Interviewer: The target is a carboxypeptidase regulatory-like domain-containing protein from Bremerella: MNNRFPIVLLFSLAVFCGCHDSSGIQRFDVRGTVTYDGKPVPAGTIMLTPSPGNTGPGGYAEIRDGKFDTAEGGRGPTGGPHHVVIQGYDGKASPANELPMGNALFDPYETDVNLPTADSQNAFDIPASAIRKPTASGSRGKV

The starting design is a 69-residue minibinder: QRYRRYRRTYRRFRRFLRNMDRGPNTAEDRRLERIIRRHIRQFQRNYRRLQRRRLRRRGLFRRRRRLAA

This is the structural model for those sequences.
Amino acid sequence: MNNRFPIVLLFSLAVFCGCHDSSGIQRFDVRGTVTYDGKPVPAGTIMLTPSPGNTGPGGYAEIRDGKFDTAEGGRGPTGGPHHVVIQGYDGKASPANELPMGNALFDPYETDVNLPTADSQNAFDIPASAIRKPTASGSRGKV
Amino acid sequence: QRYRRYRRTYRRFRRFLRNMDRGPNTAEDRRLERIIRRHIRQFQRNYRRLQRRRLRRRGLFRRRRRLAA
């Protein structure tokens, strides 16, 4: 019993799509993972928008099975501070409701990162408090 | 509030698209723009669904009462 899955070579060629534009604007790949409640986010988006005072192009990637890579079907941002918005969906298409990625697993998660001027990896874990239903027993200055 | 958070997020998406429109308009940029616009539409649909649920659960008449009152 063997073996092997020789398809990996196609992914090596896909690195080719990390082509720089020759205009001199440096963009960097941001890749990594997105989880919620310890599980991978099935489908979604991650959007990186330059924070005020930062003027570079923003970045974008799709989330698939808990992974994202701005070099794959997206666009890497410049370095520096960025505002991050993550949307996660259950991946169960609902055509009757016009939801091709399904229902949202959580409210859009927002955070900030200071990206290096280099390719980087980030792990985003959506906290349980951000998932649609807040905990009922919280007493942190709410009521 | 959930509704206000979604509304702010929507504004950030619109700003993001506007910045893309100001950049180079290569074929790759246009393809990427189409992909991003598709995901923003999905976000809008989820936003409208959440808005409806919010209005129904939280005494939806609060907003409509302002218009009716």

How does it sit?

Designer: Two helices lie across the target's strands and loops. On helix 1, Phe13 and Phe16 cover the target's Met47, while arginines pair with its Asp107 and Glu110. On helix 2, Leu32 and Ile36 meet the target's Tyr60, and Gln42 rests against its Leu99–Gly102 loop. All structures and outcomes here are computed, not measured.

Interviewer: Taking that as the baseline, what does Gln42→Met do in the binder?

Designer: It is predicted to be harmless but no gain, so the baseline stays. Methionine keeps the target's Pro100 and Met101 but loses Tyr89, Leu99 and a hydrogen bond to Gly102. New contacts elsewhere may compensate.

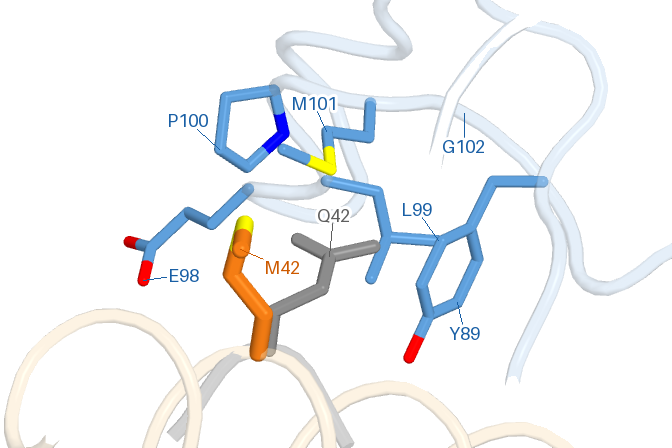
Gln42→Met beside Pro100, Met101 and Gly102, with the old side chain gray, the new one orange and target residues blue. Only one of the repeated predictions is pictured each time, with dashes for its possible hydrogen bonds; the text counts only contacts that most of the models share.

Interviewer: And Phe16→Val/Leu32→Val?

Designer: That pair is predicted to be harmful, and the binder has no reliable placement. Both original residues touch the target's Tyr60, so the shorter valines may leave that surface poorly covered.

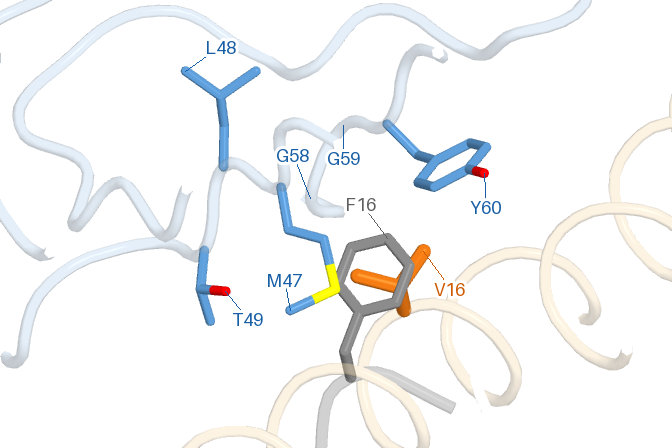
Phe16→Val near the target's Met47, Gly59 and Tyr60.

Interviewer: What about Phe13→Leu/Asn46→Gln?

Designer: This variant is predicted to be helpful and becomes the baseline. Leucine keeps the target's Met47 but gives up Val85 and Gln87, while position 46 only grazes the target either way. The contacts don't explain the gain.

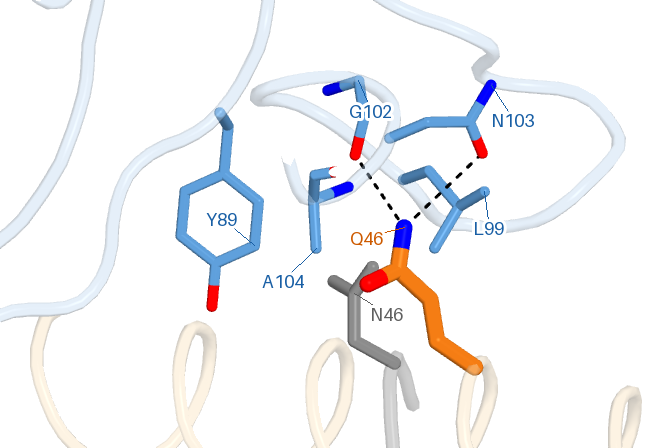
Asn46→Gln near the target's Tyr89 and Ala104.

Interviewer: Met20→Phe, on helix 1?

Designer: Predicted to be helpful, it carries forward. Methionine hardly reaches the target's Arg75, whereas phenylalanine lies against it. Fuller packing on that long side chain probably accounts for the gain.

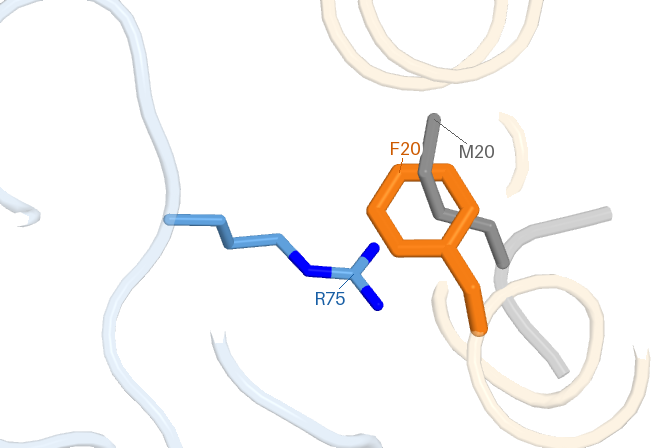
Met20→Phe beside the target's Arg75.

Interviewer: How does Phe16→Gln/His39→Arg fare?

Designer: It is predicted to be very harmful, with no dependable pose. In the baseline, Phe16 spans the target's Met47 and Tyr60, and His39 touches its Thr45 and Met101. Neither change can be blamed alone.

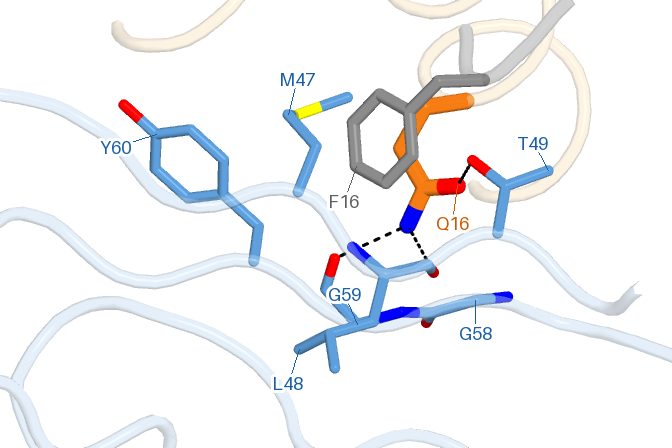
Phe16→Gln near the target's Met47, Leu48 and Tyr60.

Interviewer: And Asn19→Glu/Ile35→Arg/His39→Arg/Arg65→Ala?

Designer: Together they are predicted to be helpful, and all are kept. Both new arginines form salt bridges with the target's Glu62, and Arg35 also hydrogen-bonds to its Gly73 backbone. Glu19 lies against the target's Thr49 and Pro50, while position 65 makes no lasting contact. Charge pairing is a plausible cause, though not isolated.

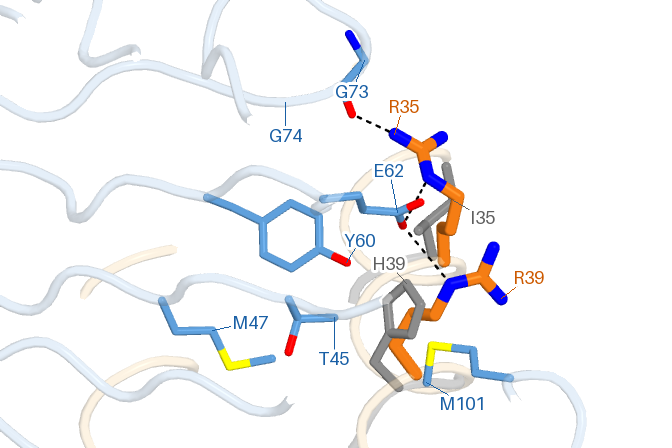
His39→Arg/Ile35→Arg around the target's Glu62 and Gly73.

Interviewer: What of Arg4→Asp/Phe20→Trp/Leu32→His/Gln42→Phe?

Designer: The set is predicted to be very harmful, and no trustworthy pose emerges. Arg4 has no steady partner, but the other changes may disturb packing at the target's Arg75 and Tyr60, and phenylalanine cannot reproduce glutamine's hydrogen bond to the target's Gly102.

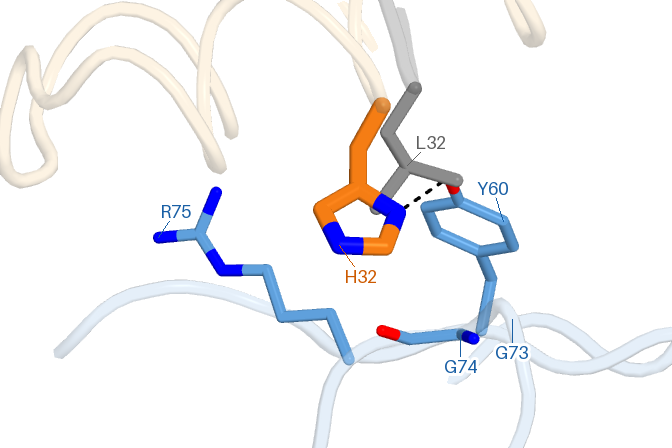
Leu32→His near the target's Tyr60 and Gly74.

Interviewer: Arg5→Gly/Phe16→Arg/Phe20→Val/Arg35→Leu?

Designer: This is also predicted to be very harmful, leaving the placement uncertain. It removes the arginines paired with the target's Asp107 and Glu62 at positions 5 and 35, and puts a charge where a ring covered its Met47. Any of these could contribute.

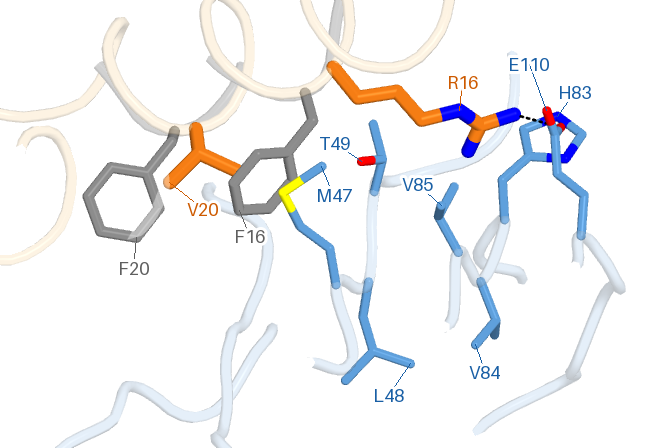
Phe16→Arg/Phe20→Val with the target's Met47, Thr49 and Val85.

Interviewer: What happens with Leu13→Phe/Phe16→Gln/Gln42→His/Arg45→Ala?

Designer: The combination is predicted to be helpful and becomes the baseline, in a shifted pose. Phe13 regains the target's Gln87. Gln16 trades broad packing for hydrogen bonds to the target's Gly59 and Arg75. His42 settles against the target loop, bonding to the Met101 and Gly102 backbone, while Ala45 gives up a salt bridge to the target's Glu98. Gln16 appeared in a poor variant earlier, so its value seems to depend on its surroundings.

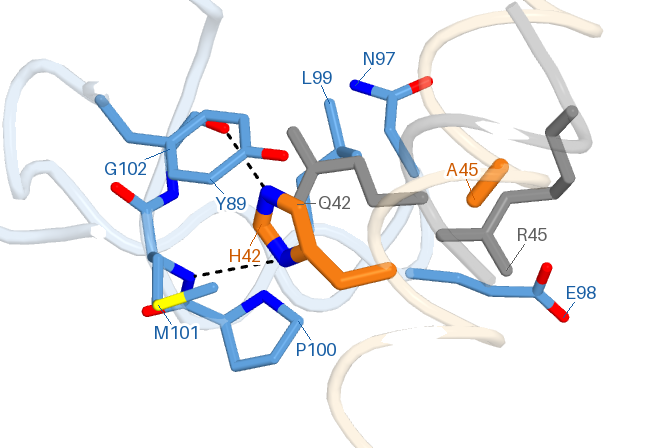
Gln42→His/Arg45→Ala beside the target's Glu98, Met101 and Gly102.

Interviewer: And Glu19→Tyr/Phe20→Arg?

Designer: Those are predicted to be harmful. Glu19 now forms salt bridges with the target's Arg27 and Arg75, which tyrosine cannot do. Arg20 loses the ring's packing and brings positive charge near those same arginines, probably a poor match.

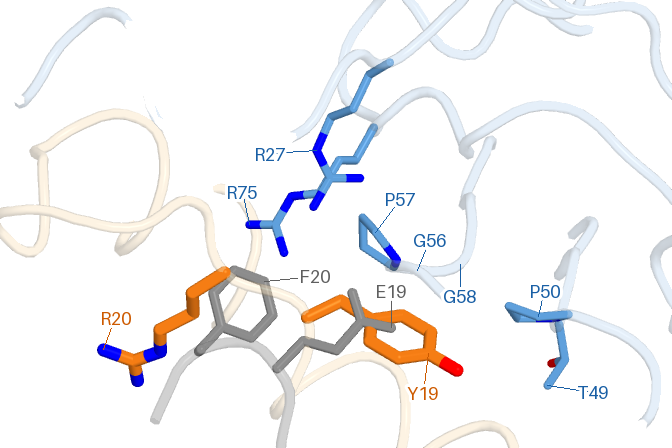
Glu19→Tyr/Phe20→Arg near the target's Arg27, Pro57 and Arg75.

Interviewer: How about Arg8→Pro/Arg15→Trp/Glu19→Ser/Phe20→Asn?

Designer: Very harmful, by the prediction. The pose moves, and these positions lose their hold on the target's Glu110, Thr49, Arg27 and Arg75. Proline may also distort helix 1.

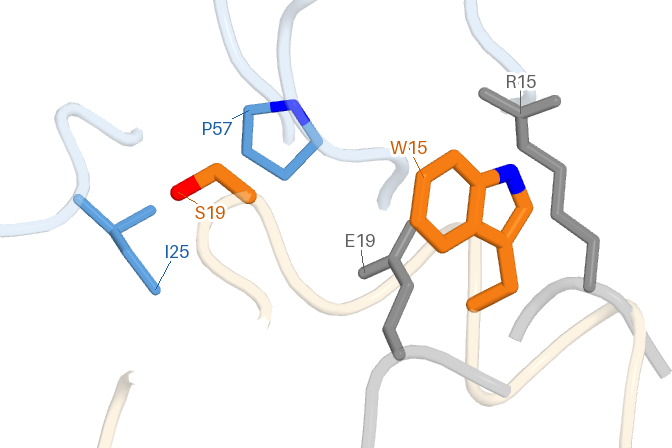
Glu19→Ser/Arg15→Trp near the target's Ile25 and Pro57, with the old binder laid onto the new pose.

Interviewer: Arg5→Pro/Arg39→Gln/His42→Asn/Arg49→Leu?

Designer: These are predicted to be harmless, leaving the baseline in place. The salt bridge from position 39 and the hydrogen bonds from 42 and 49 disappear, but packing on the target's Glu62, Pro100, Met101 and Pro108 persists. Tyr6 gains a bond to the target's Asp107, perhaps offsetting the losses.

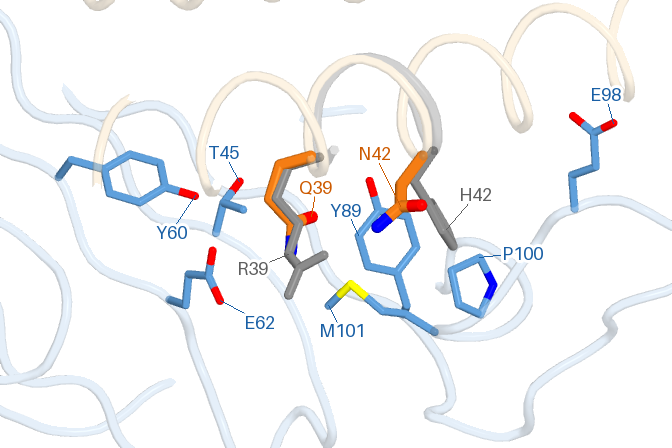
His42→Asn/Arg39→Gln near the target's Glu62, Pro100 and Met101.

Interviewer: What does Arg2→Met/Phe13→Ile/Arg15→Phe/Ile36→Phe do?

Designer: It is predicted to be harmful. The new rings add packing on the target's Pro50 and Met47, but position 2 loses its Asp107 salt bridge and position 13 its Gln87 contact. Gln16 also releases the target's Arg75. Extra hydrophobic contact apparently doesn't repay those losses.

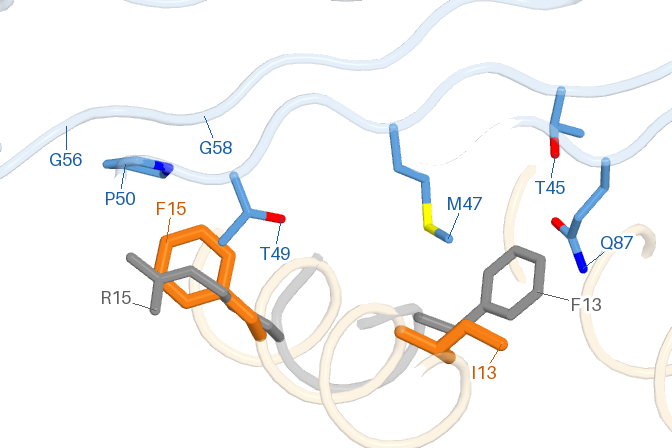
Arg15→Phe/Phe13→Ile near the target's Met47, Pro50 and Gln87.

Interviewer: And Arg8→His/Thr9→Ser/Phe13→Lys/Gln16→Val?

Designer: That variant is predicted to be very harmful. Ser9 and Lys13 find hydrogen bonds to the target's Gln87 and Thr45, but the links from positions 8 and 16 to its Glu110, Gly59 and Arg75 break. A charged lysine over the target's nonpolar Met47 may cost more still.

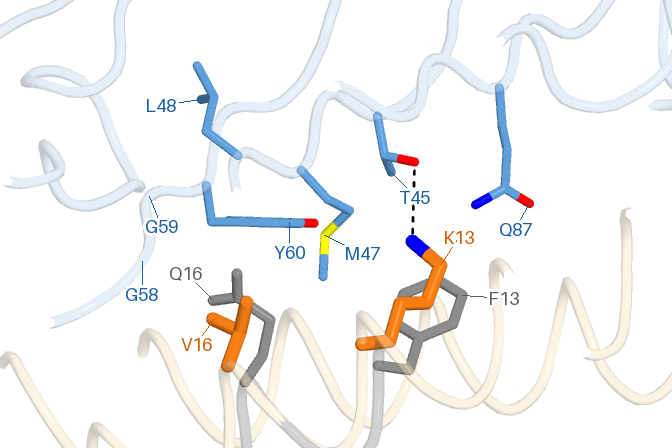
Gln16→Val/Phe13→Lys around the target's Thr45, Met47 and Gly59.

Interviewer: What about Arg5→Tyr/Ile36→Val/Arg39→Lys/Arg53→Tyr?

Designer: It too is predicted to be very harmful. Val36 and Lys39 keep the old partners, position 53 stays out of contact, and Tyr5 only brushes the target's Asp107. Gln16 and Glu19 lose links to the target's Arg75 and Arg27, but the size of the drop is not well explained.

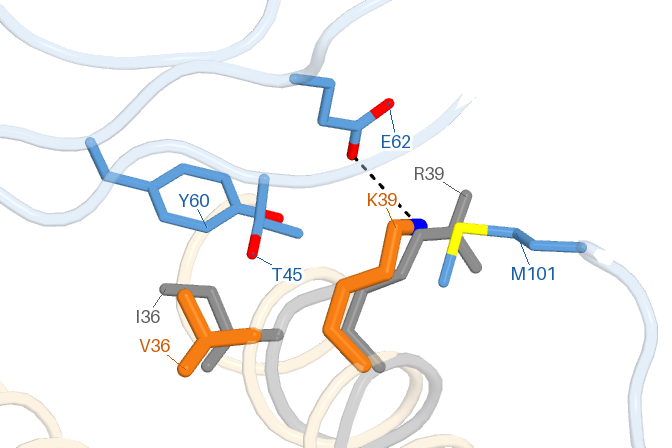
Arg39→Lys/Ile36→Val beside the target's Tyr60 and Glu62.

Interviewer: Gln16→Phe/His42→Gln, restoring the starting residues?

Designer: Going back is predicted to be harmful. Phenylalanine packs more widely but forfeits hydrogen bonds to the target's Gly59 and Arg75, and Gln42 holds only its Pro100. This suggests that Gln16 and His42, as a pair, contribute to the earlier gain.

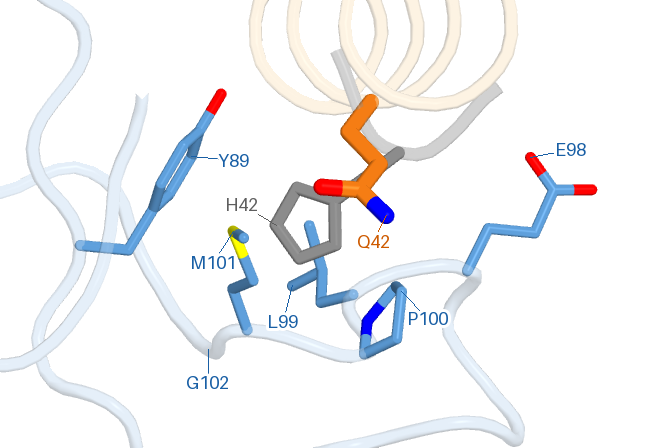
His42→Gln beside the target's Tyr89, Pro100 and Gly102.

Interviewer: And Arg12→Ala/Phe20→Leu?

Designer: This pair is predicted to be helpful and sets a new baseline. Alanine keeps the target's Met47 while leaving His83 and Val85, and leucine still rests on its Arg75, so a ring seems unnecessary there. Thr9 now reaches the target's Val85 and Gln16 its Tyr60, perhaps because helix 1 sits more snugly.

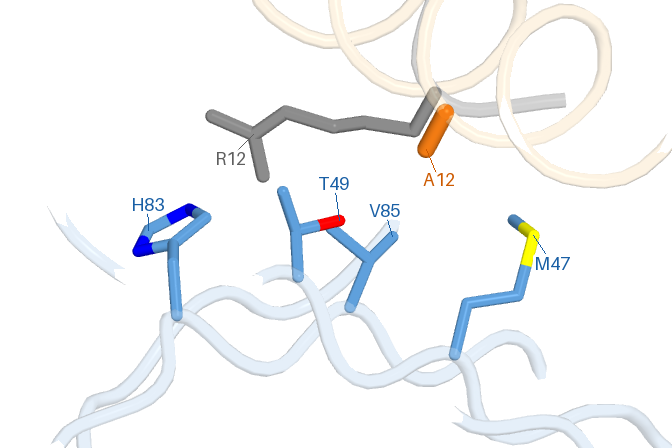
Arg12→Ala near the target's Met47, His83 and Val85.

Interviewer: How does Ala12→Val/Arg39→Gln/His42→Asn/Arg54→Glu compare?

Designer: It is predicted to be harmless, with no advantage, and is not adopted. Val12 still touches the target's Met47, and position 54 has no stable partner. Positions 39 and 42 again lose polar bonds but retain some packing, while a new bond from Gln46 to the target's Gly102 may compensate.

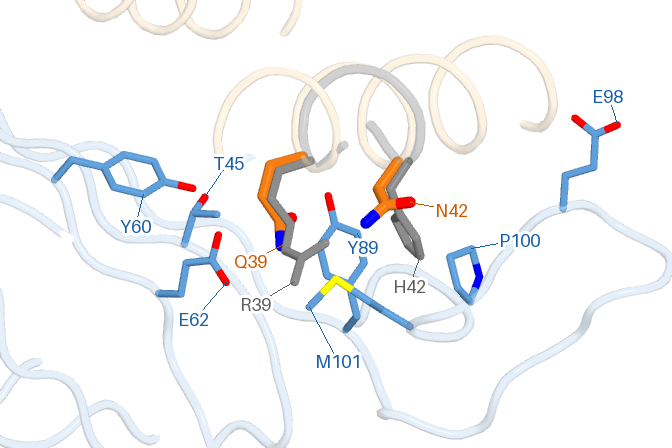
His42→Asn/Arg39→Gln near the target's Thr45, Glu62 and Met101.

Interviewer: Arg2→Glu/Gln16→Asn/Glu19→Pro/Phe43→Tyr?

Designer: These are predicted to be very harmful. Tyr43 gains packing on the target's Gln87 and Pro108, but Glu2 loses the salt bridge to its Asp107, and the shorter Asn16 leaves its Met47. Pro19 drops a hydrogen bond to the target's Gly58 and probably strains the helix.

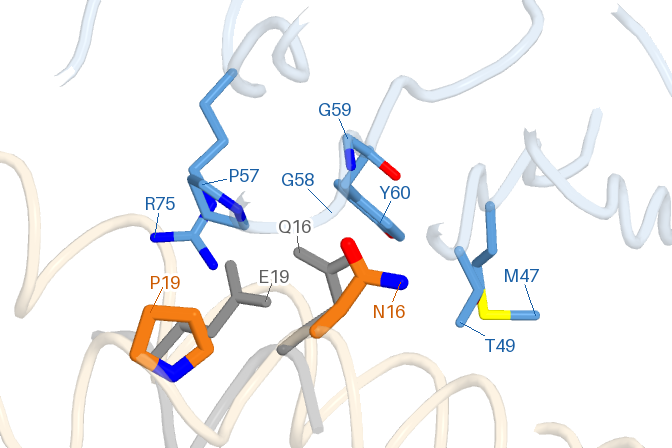
Gln16→Asn/Glu19→Pro near the target's Met47, Pro57 and Gly59.

Interviewer: Which design comes out best overall?

Designer: The baseline set by Arg12→Ala/Phe20→Leu: QRYRRYRRTYRAFRRQLRELDRGPNTAEDRRLERRIRRRIRHFQAQYRRLQRRRLRRRGLFRRRARLAA

Relative to the start, it carries Arg12→Ala/Phe16→Gln/Asn19→Glu/Met20→Leu on helix 1 and Ile35→Arg/His39→Arg/Gln42→His/Arg45→Ala/Asn46→Gln/Arg65→Ala on helix 2. Its predicted binding is far better, with a confidently modelled interface.

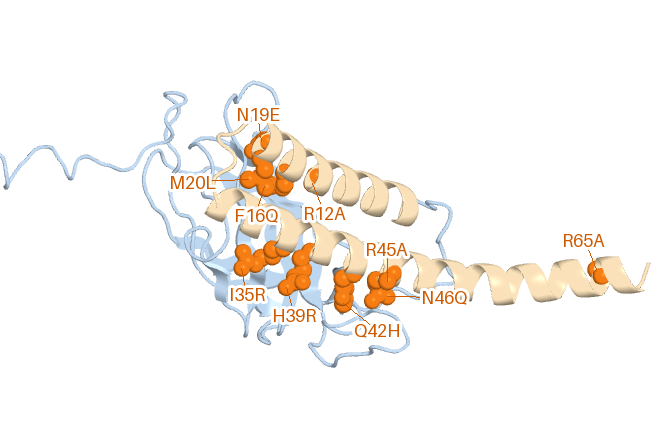
The final complex, with the target pale blue, the binder pale orange and side chains that differ from the start as orange spheres.

Interviewer: So what does this target want from a binder?

Designer: The predictions favor a nonpolar center with polar partners around it. The binder's Phe13 and a small residue at 12 cover the target's Met47, Leu32 and Ile36 cover its Tyr60, and leucine or phenylalanine at 20 lies against its Arg75. In this setting, Gln16 and Glu19 suit the target's exposed Gly58–Gly59 backbone.

They also favor binder arginines facing the target's acids: position 2 at Asp107, 8 at Glu110, and 35 and 39 near Glu62. His42 fits the target's Leu99–Gly102 loop, although glutamine at 39 with asparagine at 42 is tolerated.

Variants with positive charge at binder positions 13, 16 or 20, valine at 16, or proline at 8 or 19 are all predicted to do worse. Those changes come in groups, so avoiding any single one rests on inference.